# Designing a minibinder for 5-oxoprolinase subunit B

A phenylalanine in a proline-containing loop stands out at this site on 5-oxoprolinase subunit B from Bacillaceae. The starting design, a helical minibinder of 76 residues, reaches it with both its first helix and its C-terminal loop. All structures and binding outcomes here are computed; none is measured.

Target sequence: MQDFIIHPLSEDAVLIHFGHKNQNIKVQNAINQIESFPFWGLRELVPAYHTLTVYYDPFIVNGSFPFEKVKGHLENILKENDTTSVFNNRFIEIPVCYEIEFAPDLEELANSNNLTVEEAIHIHSSVIYDVRFIGFSPGFPFLEGLNEKLHFPRKTVPRLKVHQGSVGIAGKQTGIYSLDSPGGWQIIGRTPIKLFNINIKNESPTLLKAGDKVKFHPISQKDFYLWKE

Starting binder: DDLSIMLNYLIYKAERALRRNAGDPEKADLFRDLIAKLRALYDNQSDDSARRLIEIIRDFARKAGDDFDEEKYPFL

Structure prediction before any mutation:
């Protein structure tokens, strides 16, 4: 039987109660599972000692019975609370084209840090990054591990449109724009991989999750356009 | 389309921040104003929406002062 009970808390929230054994671990595992497989409309996870409150937008969840849809999704993810998979760190290689058409800021960033473009690419692509969290756009990974030789401030004037898949640097951070959006990060490349895809059936719409390990590998512009996922 | 997804996500984050800061009237007012502006932009999108989004976030950053964590805003 399930070791948790899901209650409606309000029109935009559910409360998950966990069984008495290892409650803090169960709450943390549930957070990791939900963040790995977010549903459309998920807003916030608020942990307590033995409960987890899940806030959502009932208008985005859509339909006559948003609670039942949210409950069903959560029950499906949480029933697979397998301890063998809780702290597995996936390793994901991400192809990146660093060529000029996709990397408008790379040359300036490299020169300002006393590097050639080729050196900057090597340094950026040689690190195994940790996904610290997914933030400010669905599927946007904030990566930890950027070599200090590539640290560079964000742009003074943001671009009005940064293409989805653009790889950026700002301050001590590197990351990947998951959607077309405005952006002030220095754009040094672009991946053909989709980090957010709302149309994926029976899977999380986000490719990456907190705890994943990421390594970039350079590809040509030709391979970028021919890339098959 | 991507802007709509982005705005919904930003509104979600701002609402979360409002709930976490409900005990601080000045911060709560900042987040309420941000939410209102983002919702208005979501409802009234145009060719100028990207510029308006940047202006909304910059106005929020100015008002939030030292509490604004620019590292979490790749839009700027």
């Amino acid at each position: 039987m399930q070791d948790f009970i899901i209650h409606p808390l309000s029109e935009d929230a559910v409360l998950i109660h966990f069984g008495h054994k290892n409650q803090n671990i169960k709450v943390q595992n549930a957070i990791n599972q939900i963040e790995s497989f977010p549903f459309w409309g998920l807003r916030e996870l608020v942990p307590a000692y033995h409960t987890l409150t899940v806030y959502y937008d009932p208008f985005i969840v859509n339909g006559s019975f948003p609670f039942e849809k949210v409950k069903g999704h959560l029950e499906n993810i949480l029933k697979e609370n397998d301890t063998t998979s809780v702290f597995n760190n996936r390793f994901i290689e991400i192809p990146v084209c660093y060529e000029i058409e996709f990397a408008p800021d790379l040359e300036e960033l490299a020169n300002s840090n006393n590097l050639t473009v080729e050196e900057a690419i090597h340094i950026h692509s040689s690190v195994i990054y940790d996904v610290r969290f997914i933030g400010f756009s669905p599927g946007f990974p904030f990566l930890e591990g950027l070599n200090e030789k590539l640290h560079f401030p964000r742009k003074t004037v943001p671009r009005l449109k940064v293409h989805q898949g653009s790889v950026g640097i700002a301050g001590k951070q590197t990351g990947i724009y998951s959607l077309d959006s405005p952006g002030g990060w220095q754009i040094i490349g672009r991946t053909p991989i989709k980090l957010f895809n709302i149309n994926i059936k029976n899977e999380s719409p986000t490719l990456l999750k907190a705890g994943d390990k990421v390594k970039f590998h350079p590809i040509s512009q030709k391979d970028f356009y021919l890339w098959k996922e | 389309d991507d802007l709509s997804i982005m705005l919904n996500y930003l509104i979600y984050k701002a609402e979360r921040a409002l709930r976490r800061n409900a005990g601080d009237p000045e911060k709560a007012d900042l987040f309420r104003d941000l939410i209102a502006k983002l919702r208005a932009l979501y409802d009234n999108q145009s060719d100028d929406s990207a510029r308006r989004l940047i202006e909304i976030i910059r106005d929020f950053a100015r008002k939030a002062g030292d509490d604004f964590d620019e590292e979490k805003y790749p839009f700027l």

Each mutant is made from, and compared with, the working design, meaning the best so far. Mutations are always in the binder.

## 1. M6A/R58L

M6 in helix 1 rests against target S137, L179 and S181. R58 in helix 3 meets target P158 and hydrogen-bonds to the T156 backbone. There is reason to expect that M6A/R58L weakens binding. A6 only grazes L179 and L58 has no stable partner, so lost packing and the missing bond are both plausible causes.

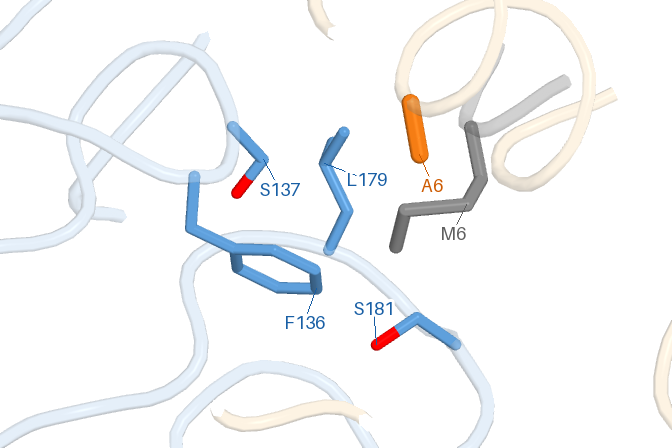
M6A near target S137, L179 and S181, with the old side chain gray, the new one orange and target residues blue. The close-ups each come from a single predicted structure, whose polar contacts are dashed; the text counts only contacts that most of the models share.

## 2. R51F/F75M/L76D

R51 in helix 3 contacts target L160. In the C-terminal loop, F75 lies against target F136 and P182, while L76 skims R154 and its surroundings. The prediction for this combination is unfavorable. The mutant cannot be placed reliably on the target, so contacts offer no explanation.

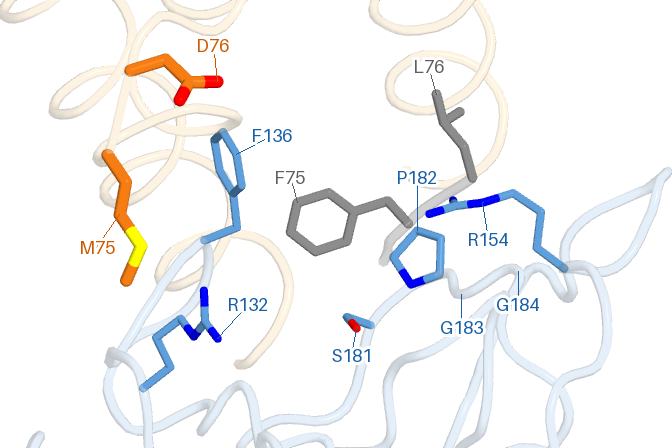
F75M/L76D laid onto the working design's pose, near target F136, R154 and P182.

## 3. N8A/R39S/L53E

N8 in helix 1 brushes target I60, R39 in helix 2 sits near the like-charged target R43, and L53 in helix 3 grazes target P182. This mutant is predicted to be a far poorer binder than the working design. Its position on the target is uncertain. Replacing leucine with a charge might disturb the binder's own packing, but the cause is unresolved.

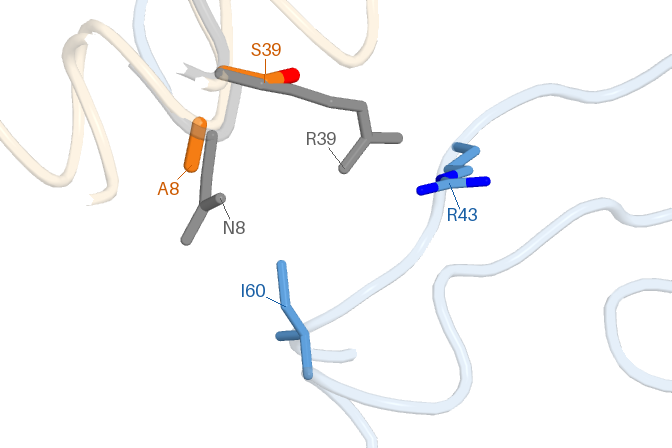
N8A/R39S laid onto the working design's pose, near target R43 and I60.

## 4. K13F/E71S/K72Y

K13 in helix 1 contacts target F136. In the loop, E71 lightly touches target F142, R154, Q173 and W185, and K72 lies against F133. The mutant's predicted affinity is higher, and it becomes the working design.

Y72 keeps the contact with target F133, where an aromatic ring may fit better than lysine. F13 now meets target E35, and S71 remains a light contact. Binder N8 and Y12 gain hydrogen bonds to the target's P38 backbone and E35, respectively. No single mutation can be credited.

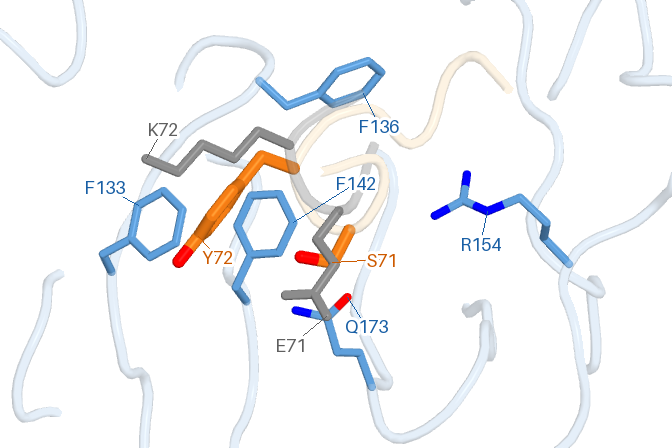
K72Y/E71S near target F133, F142, R154 and Q173.

## 5. L10F/L53I

L10 in helix 1 grazes target F136, and L53 now rests against target P182. These mutations are expected to weaken binding. Neither new side chain holds a steady target contact. Both remain hydrophobic, which suggests that shape matters here as well as greasiness.

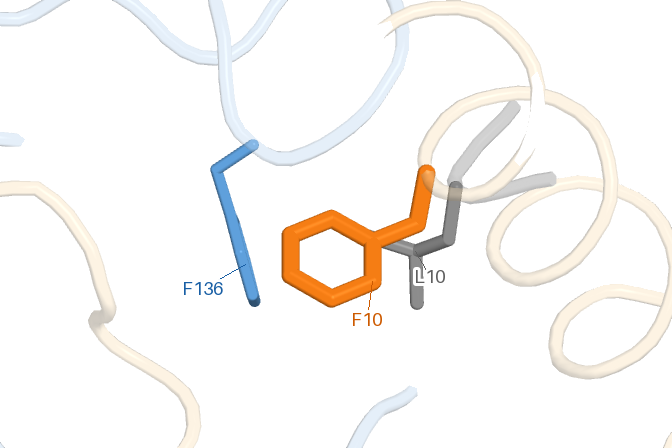
L10F near target F136.

## 6. M6F/Y9F

M6 contacts target L179 and S181, while Y9, one helical turn along, spans target P38 and G135 through P138. The computed effect is strongly unfavorable. F6 touches S137 instead, and F9 meets P38, W40 and P138 but leaves G135 through S137. Binder N8 also loses its hydrogen bond. The bulkier residue 6 or the missing hydroxyl may shift helix 1.

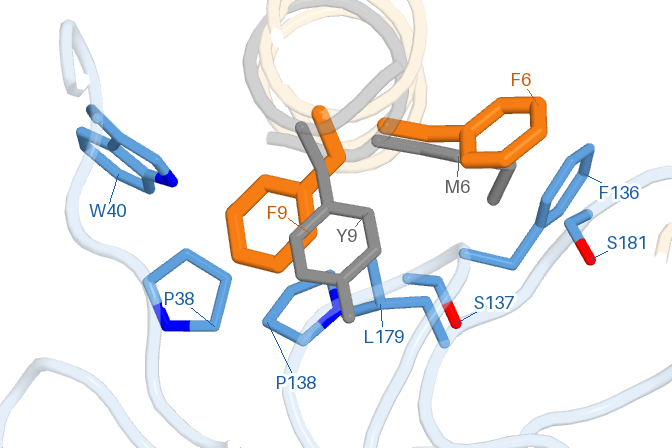
Y9F/M6F near target P38, F136, S137, P138 and L179.

## 7. N8Q/L10V/A50P

N8 bonds to the target's P38 backbone and touches W40, L10 grazes target F136, and A50 in helix 3 meets target L160. This mutant is modelled as a poorer binder. Q8 keeps W40 but loses the bond, perhaps because it is longer. V10 still only grazes F136, and P50 loosens against L160. Binder Y9 gains a bond to the target's E35 backbone, apparently too little to compensate.

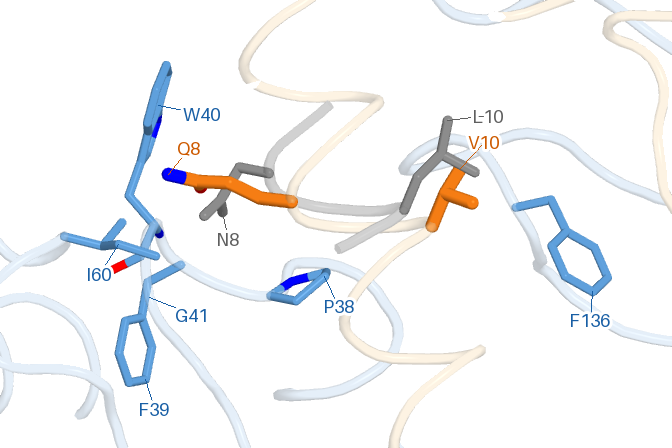
N8Q/L10V near target P38, W40 and F136.

## 8. M6L/F75I

M6 lies against target L179 and S181. F75 contacts target F136 and P182 and makes a backbone-to-backbone bond with G184. Modelled affinity is higher, and both mutations carry forward.

L6 shifts onto target F136 and S137, while I75 keeps F136 and P182 without the backbone bond. Medium-sized aliphatic side chains may fit better around the F136 ring, although their separate contributions are unknown.

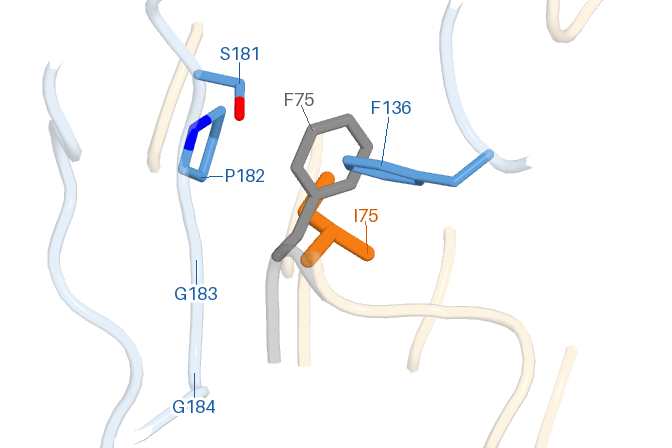
F75I near target F136, P182 and G184.

## 9. Y12E/R51F/I75L

Y12 in helix 1 bonds to target E35 and touches L42 and R43. R51 now skims target L160, and I75 contacts target F136 and P182. Binding is expected to be neither stronger nor weaker, so the working design stays.

E12 loses steady contact, and binder R16 loses its salt bridge to target E35. F51 settles against L160, and L75 keeps both partners. Better packing from helix 3 may offset the losses in helix 1.

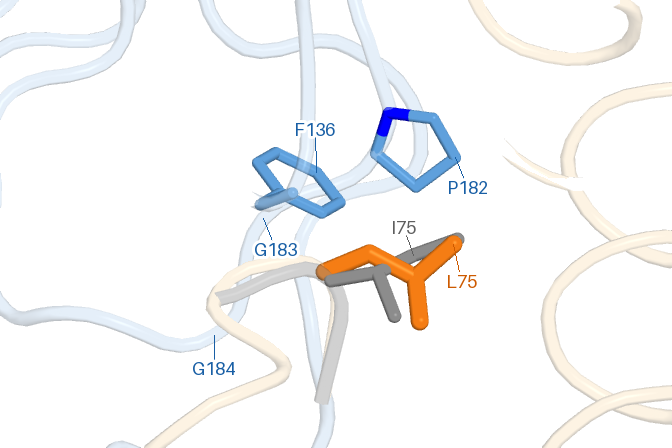
I75L near target F136 and P182.

## 10. L10Q/R16K

In helix 1, L10 makes only glancing contact with target F136, and R16 forms a salt bridge with target E35. The prediction for this pair is favorable, and both mutations are kept.

K16 preserves the salt bridge, while Q10 hydrogen-bonds to the F136 backbone. Leucine, phenylalanine and valine side chains cannot make that bond, so it is a plausible source of the gain, though Q10 is never tested alone.

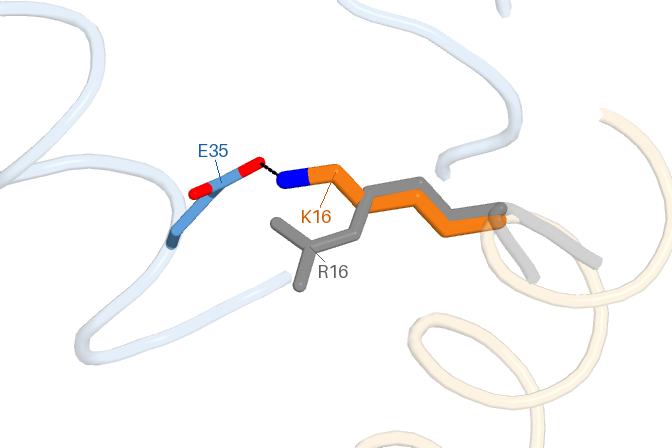
R16K near target E35.

## 11. D2N/E70S/Y72F

D2, at the start of helix 1, contacts target L179 and D180, bonding to the D180 backbone despite their like charges. Loop residue E70 meets target R154 through packing, a salt bridge and a backbone bond. Y72 contacts target F133. This mutant is predicted to be a poorer binder than the working design.

N2 removes the charge conflict but loses the hydrogen bond, S70 retains only its backbone bond, and F72 still meets F133. The lost polar interactions probably outweigh any relief from repulsion.

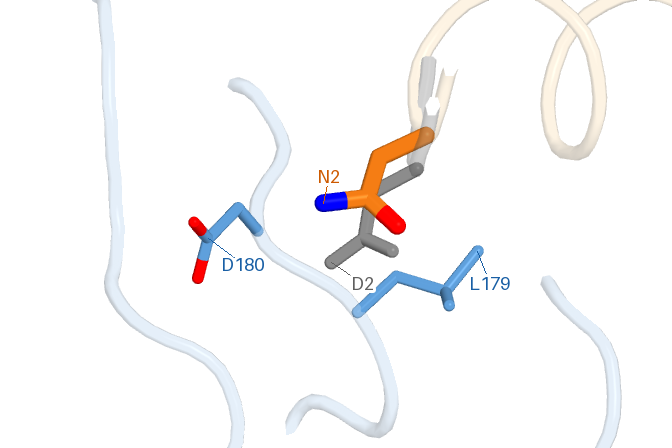
D2N near target L179 and D180.

## 12. I5N/L6T/L76W

I5 in helix 1 sits among target P138, L179 and F196. L6 contacts target F136 and S137, and L76 skims R154 and nearby residues. Predicted affinity is far lower.

N5 retains only P138, T6 keeps both partners, and the W76 backbone bonds to R154. A polar side chain on the hydrophobic patch beside position 5 is the likeliest problem.

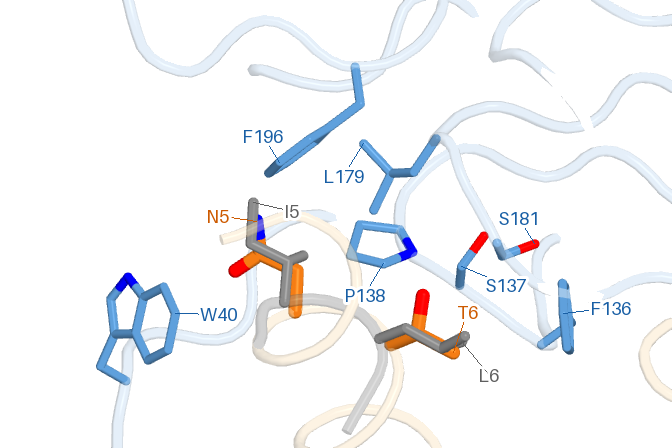
L6T/I5N near target F136, P138, L179 and F196.

## 13. I5E/I54Q/I75F

I5 contacts target P138, L179 and F196, I54 in helix 3 lies against target P158 and P182, and I75 meets F136 and P182. These mutations are expected to weaken binding greatly.

E5 makes only faint contacts. Q54 trades P158 for a bond to the target's R159 backbone, and F75 loses P182. A second large drop with a polar residue 5 supports a need for hydrophobic packing there, though the other mutations may contribute.

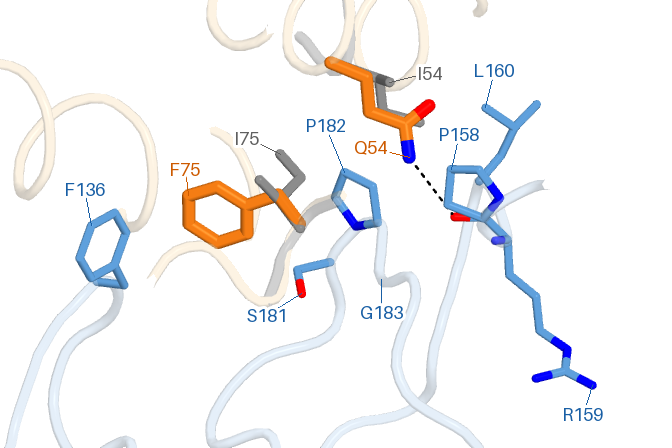
I75F/I54Q near target F136, P158, R159 and P182.

## 14. F13H/L76W

F13 now only brushes target E35, and L76 skims target R154, K155, P158 and G184. The computed effect is unfavorable. H13 bonds to the E35 backbone and the W76 backbone bonds to R154, while binder S71 loses its backbone bond to target Q173. The contacts do not clearly explain the decline.

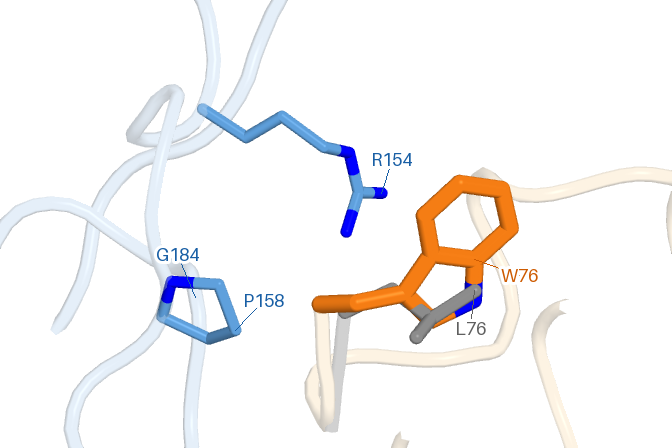
L76W near target R154, P158 and G184.

## 15. D2E/R19Y

D2 touches target L179 and bonds to the D180 backbone. R19 in helix 1 forms a salt bridge with target E44 and bonds to the R43 backbone. This mutant is expected to be a poorer binder.

E2 reproduces the aspartate's contacts, including the charge conflict. Y19 rests against target E44 and Y55 but makes neither polar interaction, which is the more probable cost.

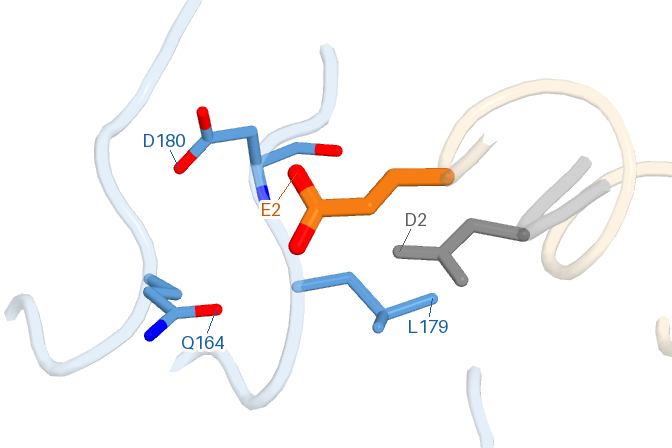
D2E near target L179 and D180.

## The resulting design

Mutant 10 is the best overall, carrying M6L/L10Q/K13F/R16K/E71S/K72Y/F75I. It is predicted to bind far better than the starting design, with a confidently modelled interface.

Final binder: DDLSILLNYQIYFAEKALRRNAGDPEKADLFRDLIAKLRALYDNQSDDSARRLIEIIRDFARKAGDDFDESYYPIL

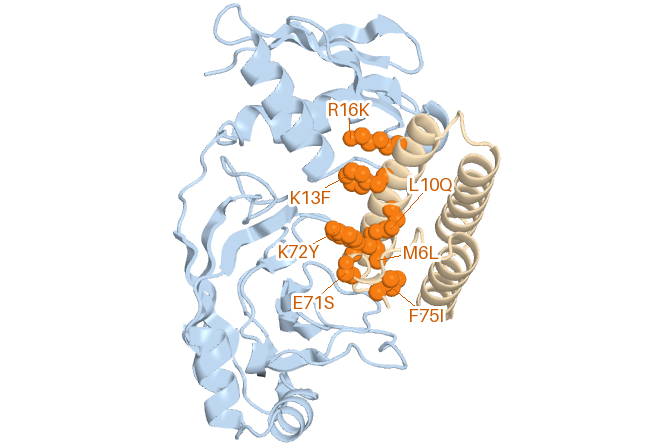
The final complex, with the target pale blue, the binder pale orange and side chains that differ from the start as orange spheres.

## What this target wants

The predictions favor surrounding target F136 from both helix 1 and the C-terminal loop. Helix 1 supplies leucine at 6, tyrosine at 9 and a glutamine at 10 that reaches the F136 backbone. The loop supplies an aliphatic residue at 75 and the unaltered P74, which nestles among target F136, F140, F142, Y177 and W185.

They also favor hydrophobic side chains at binder 5, facing target P138, L179 and F196, and at binder 54, facing target P158 and P182. An aromatic residue at binder 72 appears to suit target F133. Complementary charges complete the modelled interface: binder K16 with target E35, binder R19 with target E44, and binder E70 with target R154.

The changes to avoid are polar residues at 5, much smaller or bulkier residues at 6, and loss of the salt bridges at 19 and 70. An added hydrogen bond does not by itself promise a better prediction. Because every mutant combines mutations, these preferences remain inferences.